Engineer: The target is RPABC3, a subunit of eukaryotic DNA-directed RNA polymerases I, II and III.

Target sequence: MSHHNLFEDVFEVLEVDPDGKKFDKVSRLYCRSENYDMELQLDVNSDLFTSGPASKFSLVLARTLNLDGSIDDANYYSYAVNDKPTLADKYEYVMFGKVFKFNTPEGHSSQHSLEAYVSFGGLLMSLKGEPRNLQSLDLDQRVYLLMRAV

Starting nanobody: QVQLVESGGGLAKPGGSLRLSCVATGTSIIWNILGWYRQAPGKDRELVAEIAGNGKTNYADSVKGRFTISRDDAKNAVYLQMSDLKSEDTAVYYCNIKKVILLADGPVGYDYWGQGTRVTVSS

Backbone model:
Amino acid sequence: MSHHNLFEDVFEVLEVDPDGKKFDKVSRLYCRSENYDMELQLDVNSDLFTSGPASKFSLVLARTLNLDGSIDDANYYSYAVNDKPTLADKYEYVMFGKVFKFNTPEGHSSQHSLEAYVSFGGLLMSLKGEPRNLQSLDLDQRVYLLMRAV
Amino acid sequence: QVQLVESGGGLAKPGGSLRLSCVATGTSIIWNILGWYRQAPGKDRELVAEIAGNGKTNYADSVKGRFTISRDDAKNAVYLQMSDLKSEDTAVYYCNIKKVILLADGPVGYDYWGQGTRVTVSS
Repeated sequence: MSHHNLFEDVFEVLEVDPDGKKFDKVSRLYCRSENYDMELQLDVNSDLFTSGPASKFSLVLARTLNLDGSIDDANYYSYAVNDKPTLADKYEYVMFGKVFKFNTPEGHSSQHSLEAYVSFGGLLMSLKGEPRNLQSLDLDQRVYLLMRAV
Repeated sequence: QVQLVESGGGLAKPGGSLRLSCVATGTSIIWNILGWYRQAPGKDRELVAEIAGNGKTNYADSVKGRFTISRDDAKNAVYLQMSDLKSEDTAVYYCNIKKVILLADGPVGYDYWGQGTRVTVSS
């Protein structure tokens, strides 16, 4: 099961909307990793997600919701199918998106720090840290983001 | 594995009150939309009340001012306080957890349902 995950870590929320909210239904989180010294910026639907500084959550990036690891066809997961357990059953917050950019943070070489960007229908995620922790992600890769409170 | 267990239904007189409870097991309700729906004989299931992760509520017009939805994330529970009951409130009431999967093409609902609890309002 864990072999199908592209990324997995626990994050602590440091700040929520430090520059103020720009959209009523979106909050921007700034988080730090407990396991891999990663930095996370993440836009979330603020009607759903409620968390403040010092809160922790587990975050998984997965290529499929299927528990056996099989990949849905190119026309995406059927929205009406609810006849078997999926990975989404184990998490409280789920988004689907695409890796669209990799960047070398200012003042660093790609050997020491890498920044991966994912878009979830316009909600932005930035993961920054050592490249070995991001090596399972590829440009244009479609991913599910899954979060649970810890 | 996810189970929603409703309780608190039964018989009430017009003008009376009931409190419905729903406890979830196998998943946490945190960060999800929770709801109560009802289905009267011969009618479609309809939304009664819902409460978002941030506590925002939405009520059907027919129950505004009489019913109150609330959530207790620590107890993994959602409640419906029903007051000033009317005969037209007679129905099977269903607890709902709605997970929203945010897709590039728009949101998709992923629902869990309870088995329902019957409410009968009659003199």

Analyst: All structures and binding effects here are model predictions, so experiments might show otherwise.

Engineer: Numbering sequentially along each chain, the first trial combines binder edits A52K in CDR2 and V108M in CDR3. The alanine grazes target D47, and the valine rests on target Y79. Is the binder improved?

Analyst: It appears not; predicted binding is about the same, so the start remains the parent sequence. The lysine forms a salt bridge with target D47 and the methionine adds target Y77, without evident benefit.

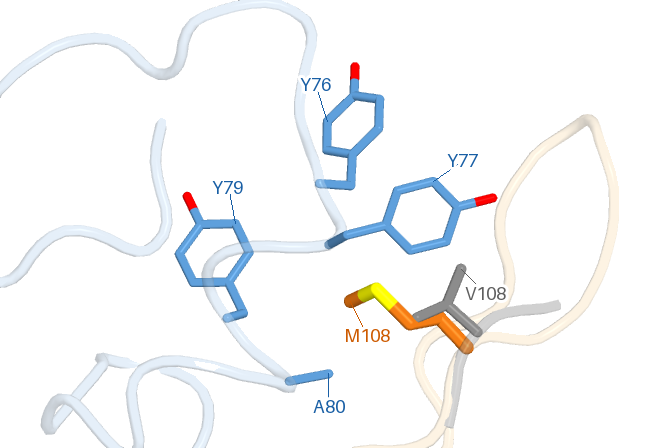
V108M near target Y76, Y77, Y79 and A80, with the old side chain gray, the new one orange and target residues blue. In every panel, a dashed line is a polar contact in that particular model; the text goes by what most predictions agree on, which may be fewer bonds.

Engineer: V100D and I101K change CDR3, where the valine skims target L48 and V94 and the isoleucine lies against V94. True or false: this variant and the parent sequence bind about equally?

Analyst: False; predicted binding is far worse, with no reliable placement on the target. Two charges probably suit this hydrophobic patch poorly, though neither edit is tested alone.

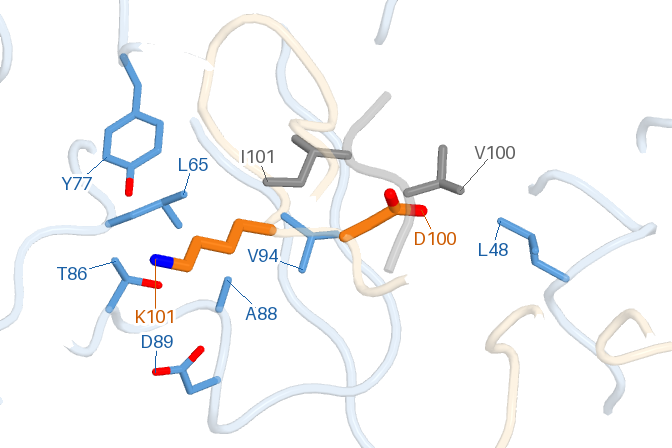
V100D and I101K overlaid on the earlier pose, near target L48 and V94.

Engineer: G53P replaces a CDR2 glycine whose backbone hydrogen-bonds to that of target D47. Stronger binder or weaker?

Analyst: Stronger, by prediction, and G53P enters the parent sequence. Proline trades that bond for contact with target L48. Binder N54 loses its backbone bond to target D47, while binder W31 and K99 gain hydrogen bonds to target S51 and the A88 backbone, respectively. The ring may steady the loop while adding nonpolar contact.

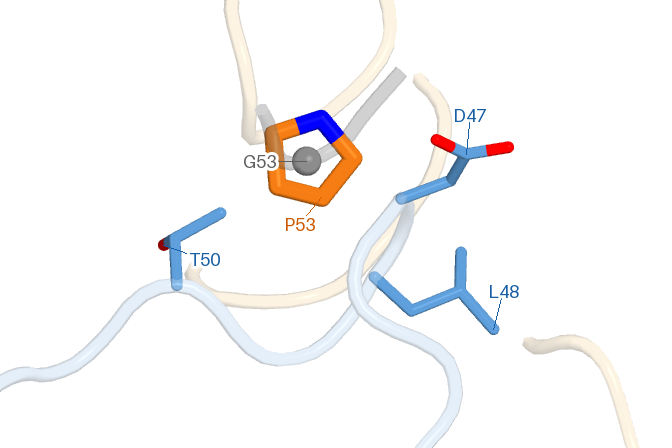
G53P beside target D47, L48 and T50.

Engineer: Next door, N54S replaces an asparagine that still hydrogen-bonds to target D47. Tighter or looser than the parent sequence?

Analyst: Neither; computed affinity roughly matches, and asparagine stays. Serine only brushes target D47 and T50, suggesting that the bond contributes little.

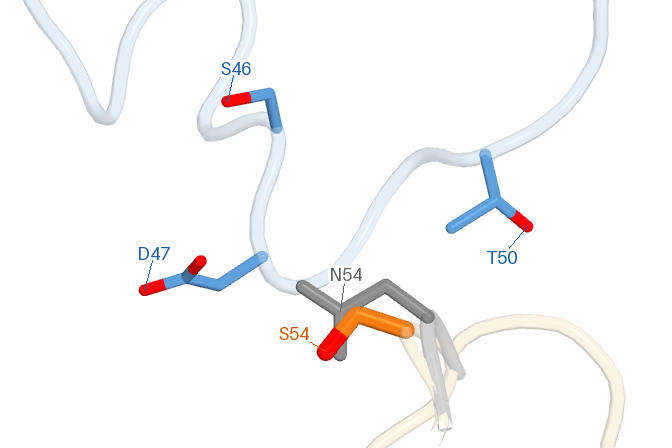
N54S near target S46, D47 and T50.

Engineer: W31R replaces the CDR1 tryptophan nestled among target L48, F49, E92, Y93, M147, R148 and A149 and hydrogen-bonded to S51. Is this a gain-of-binding variant?

Analyst: No, it shows a large predicted loss, and no dependable complex emerges. Arginine probably cannot fill this largely hydrophobic pocket as the broad indole ring does.

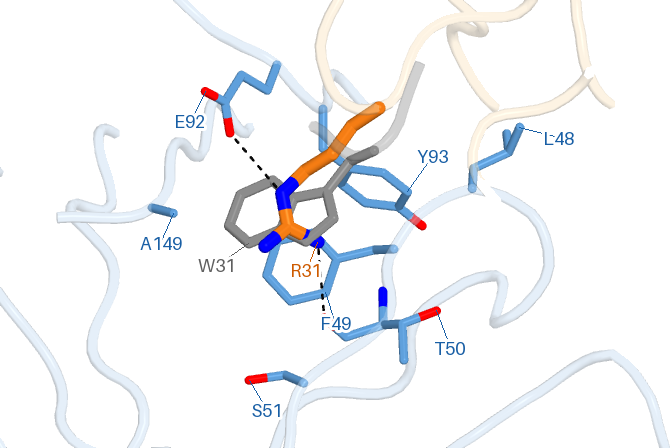
W31R among target L48, F49, E92, Y93 and A149.

Engineer: N32M changes a CDR1 asparagine that hydrogen-bonds to the backbone of target E92. Would it outcompete the parent sequence?

Analyst: No, it would be expected to lose. Methionine leans on target E92 without that bond, and binder W31 loses target S51. A short polar side chain seems to suit this backbone partner better.

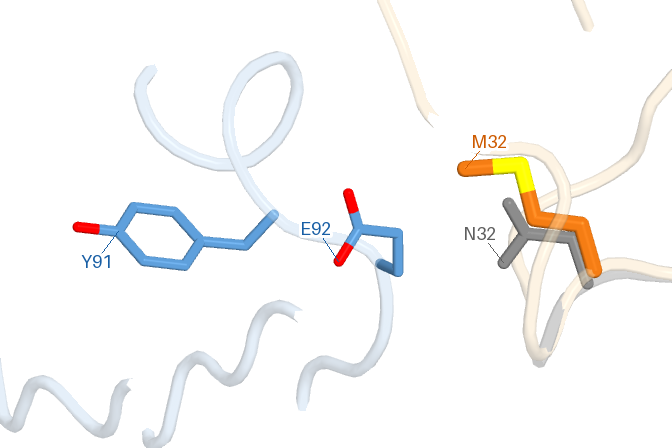
N32M beside target Y91 and E92.

Engineer: In CDR3, I101P comes with G109F. The isoleucine contacts target V94, and the glycine just reaches target A80. Does the pair improve the binder?

Analyst: It appears not; modelled binding worsens greatly. The binder shifts, with proline only skimming target V94 to F96 and phenylalanine skimming target Y76 and Y77. Proline may distort the backbone pairing of neighboring binder L102, but either edit could be responsible.

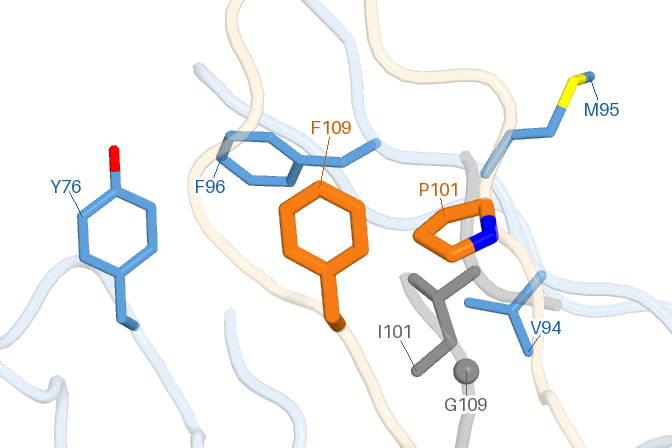
I101P and G109F with target Y76, V94, M95 and F96.

Engineer: P53E and L103G replace the proline on target L48 and a CDR3 leucine on target Y77 and F96. True or false: binding stays about equal?

Analyst: False; it is predicted to be far worse, with no trustworthy pose. Glutamate may be repelled by target D47, and glycine removes a hydrophobic side chain, but their effects cannot be separated.

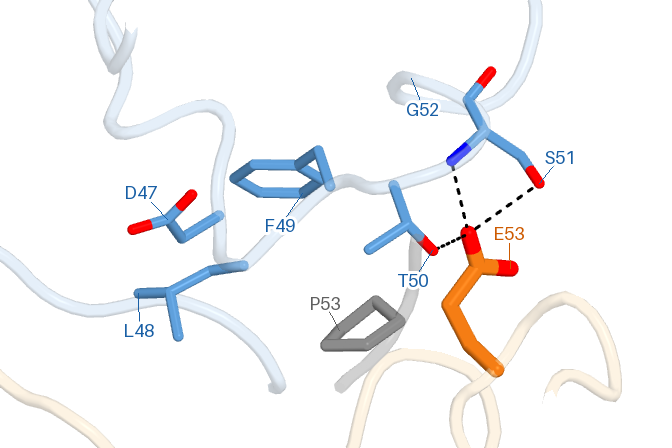
P53E near target D47, L48 and T50.

Engineer: P53K alone puts a positive charge where the proline meets target L48. Is that a stronger or weaker binder than the parent sequence?

Analyst: A much weaker one in the prediction, again without a convincing pose. Lysine could in principle complement target D47, so size or loop shape may matter more here than charge.

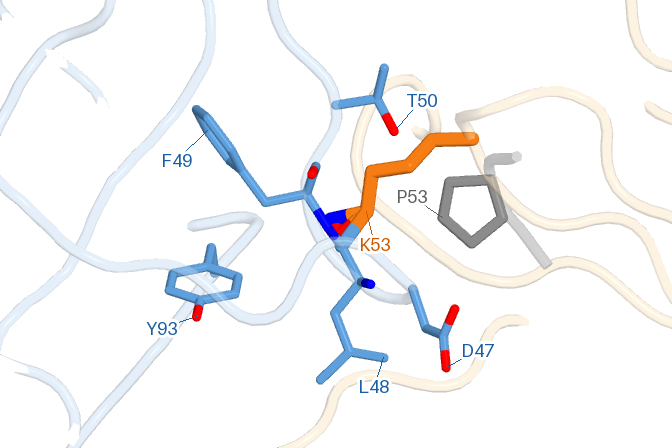
P53K near target D47, L48, F49 and Y93.

Engineer: P53T offers target L48 a compact, uncharged replacement for the proline. Tighter or looser?

Analyst: Far looser, as modelled. Threonine hydrogen-bonds to the backbone of target L48 and touches T50, while binder W31 exchanges target S51 for the T50 backbone. Proline's advantage probably lies in its backbone geometry, and it stays.

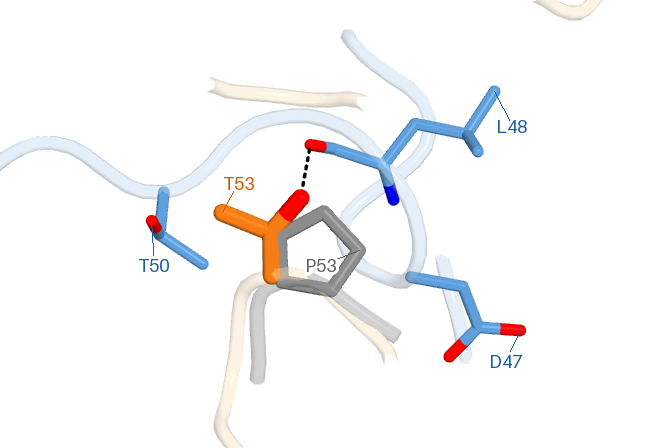
P53T beside target D47, L48 and T50.

Engineer: K99F replaces a CDR3 lysine that hydrogen-bonds to the backbone at target A88 and Y91. Does it count as a gain of binding?

Analyst: No, predicted binding falls sharply, and the binder cannot be placed with confidence. Phenylalanine's side chain cannot donate those bonds, and its ring may also crowd the site.

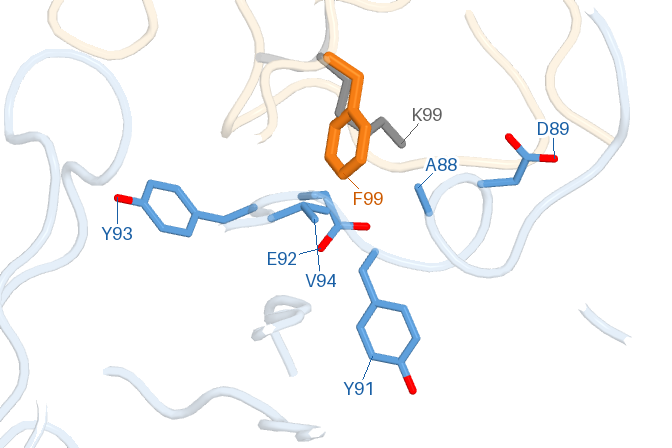
K99F overlaid on the earlier pose, near target A88, D89 and Y91.

Engineer: T27R changes a CDR1 threonine in light contact with target D89 and E92. Would this variant outcompete the parent sequence?

Analyst: No, it is expected to lose by a wide margin. Arginine forms no salt bridge with either acid, binder I30 loses target A149, and binder W31 loses target S51. CDR1 may be displaced, though the contacts hardly explain so large a drop.

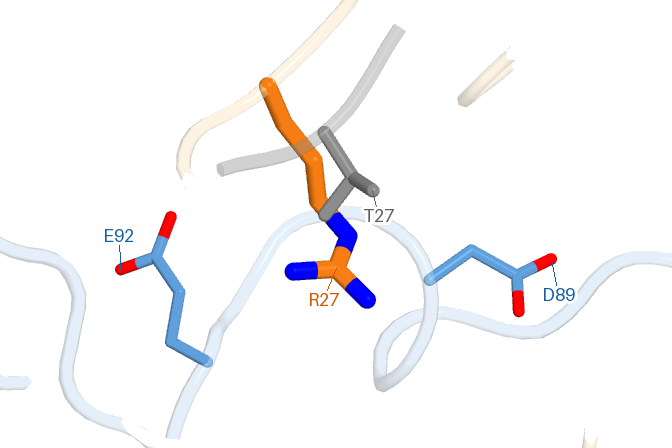
T27R near target D89 and E92.

Engineer: S28D and G109D replace a CDR1 serine against target E92 and the CDR3 glycine grazing target A80. Is the binder improved?

Analyst: It appears not; computed binding is far worse. Neither aspartate keeps a stable contact, and binder I30 and W31 again lose target A149 and S51. Repulsion from the target's acidic residues is plausible, with neither edit isolated.

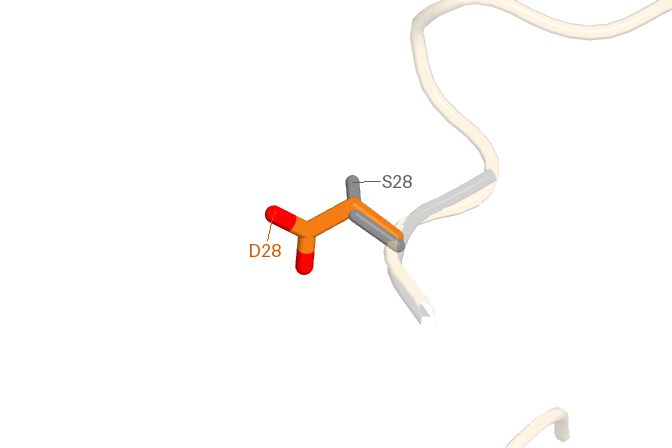
S28D with the old binder overlaid on the new pose and no target residue close enough to draw.

Engineer: L102M changes a CDR3 leucine that touches target M95 and pairs backbone to backbone with V94 and F96. True or false: it binds about as well as the parent sequence?

Analyst: True, according to the prediction, and leucine stays. Methionine keeps the pairing and contacts target L48, Y93 and M95. Either hydrophobic side chain seems compatible with those backbone bonds.

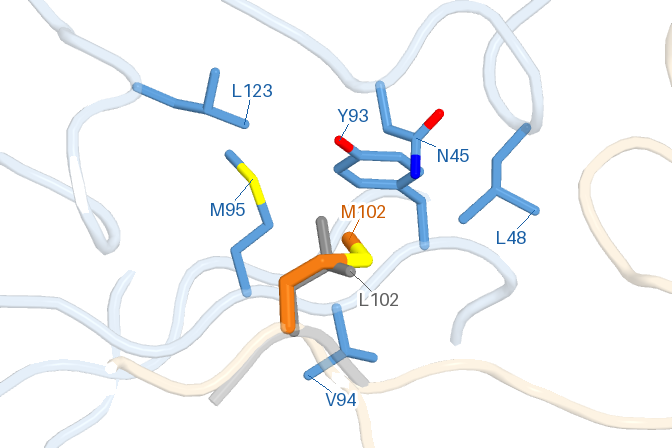
L102M among target L48, Y93, V94 and M95.

Engineer: W31H and P53V replace the tryptophan in the pocket around target F49 and Y93 and the proline on target L48. Stronger or weaker?

Analyst: Much weaker by prediction, with no credible binding pose. Histidine may underfill the pocket and valine may reshape the loop. Both ideas fit the earlier single edits, but this trial cannot apportion the loss.

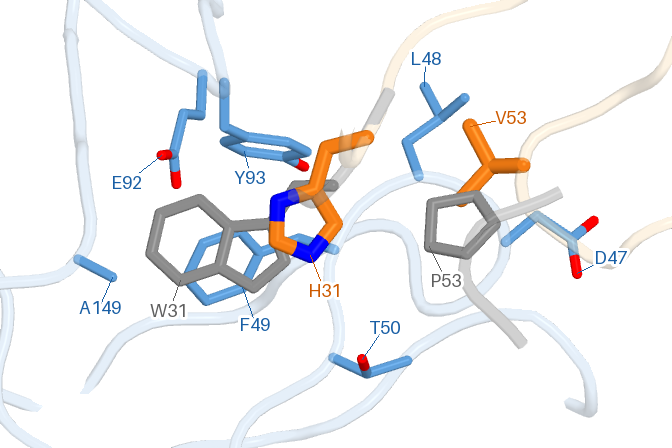
W31H and P53V near target D47, L48, F49 and Y93.

Engineer: Y110K and Y112F replace two CDR3 tyrosines that hydrogen-bond to target D89. The first also lies against target Y79 and A80 and bonds to T86 and the K84 backbone. Tighter or looser than the parent sequence?

Analyst: Tighter, as predicted, and both edits are kept. Lysine retains target Y79 and the K84 bond and forms a salt bridge with D89, which phenylalanine now rests against. Binder I101 gains target Y79, while binder K99 loses its bond to target A88. The charge pairing may help, but neither edit can be credited alone.

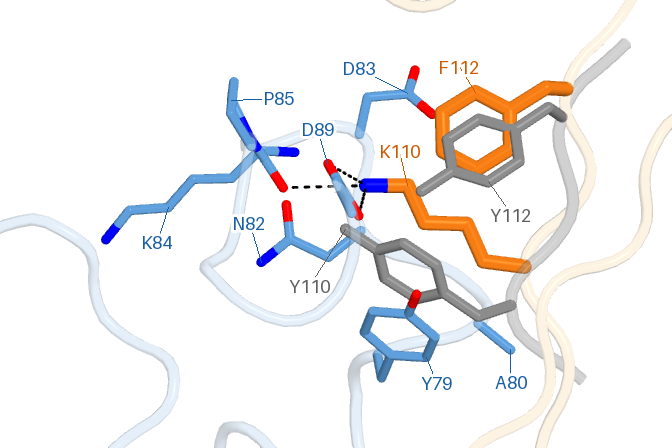
Y110K and Y112F near target Y79, A80, K84 and D89.

Engineer: Which design comes out best overall?

Analyst: The one carrying G53P, Y110K and Y112F. It is predicted to bind far better than the start, with a confidently modelled interface.

Final sequence: QVQLVESGGGLAKPGGSLRLSCVATGTSIIWNILGWYRQAPGKDRELVAEIAPNGKTNYADSVKGRFTISRDDAKNAVYLQMSDLKSEDTAVYYCNIKKVILLADGPVGKDFWGQGTRVTVSS

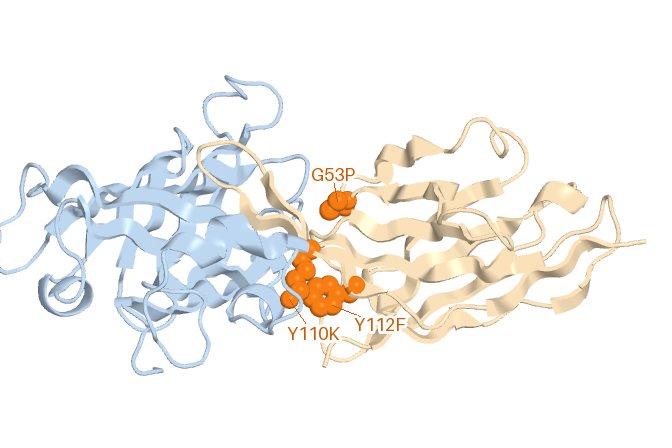
The final complex, with the target pale blue, the binder pale orange and side chains that differ from the start as orange spheres.

Engineer: What does this target want from a binder?

Analyst: The predictions favor tryptophan at binder position 31, in the pocket around target L48, F49, Y93 and M147, with asparagine at binder 32 bonding to the target E92 backbone and proline at binder 53 against target L48.

In CDR3, they favor hydrophobic residues at 100 to 103, with leucine or methionine at 102 pairing with the backbone of target V94 and F96. Binder K99 supplies a hydrogen bond to the target Y91 backbone, and binder K110 and F112 together suit target D89.

They disfavor replacing binder W31, P53 or K99, putting arginine at 27, and the paired edits that place charges at 100 and 101, aspartates at 28 and 109, or proline at 101 with phenylalanine at 109. Side-chain bonds to target D47 appear to add little, whereas losing the contact between binder W31 and target S51 repeatedly accompanies weaker predicted binding.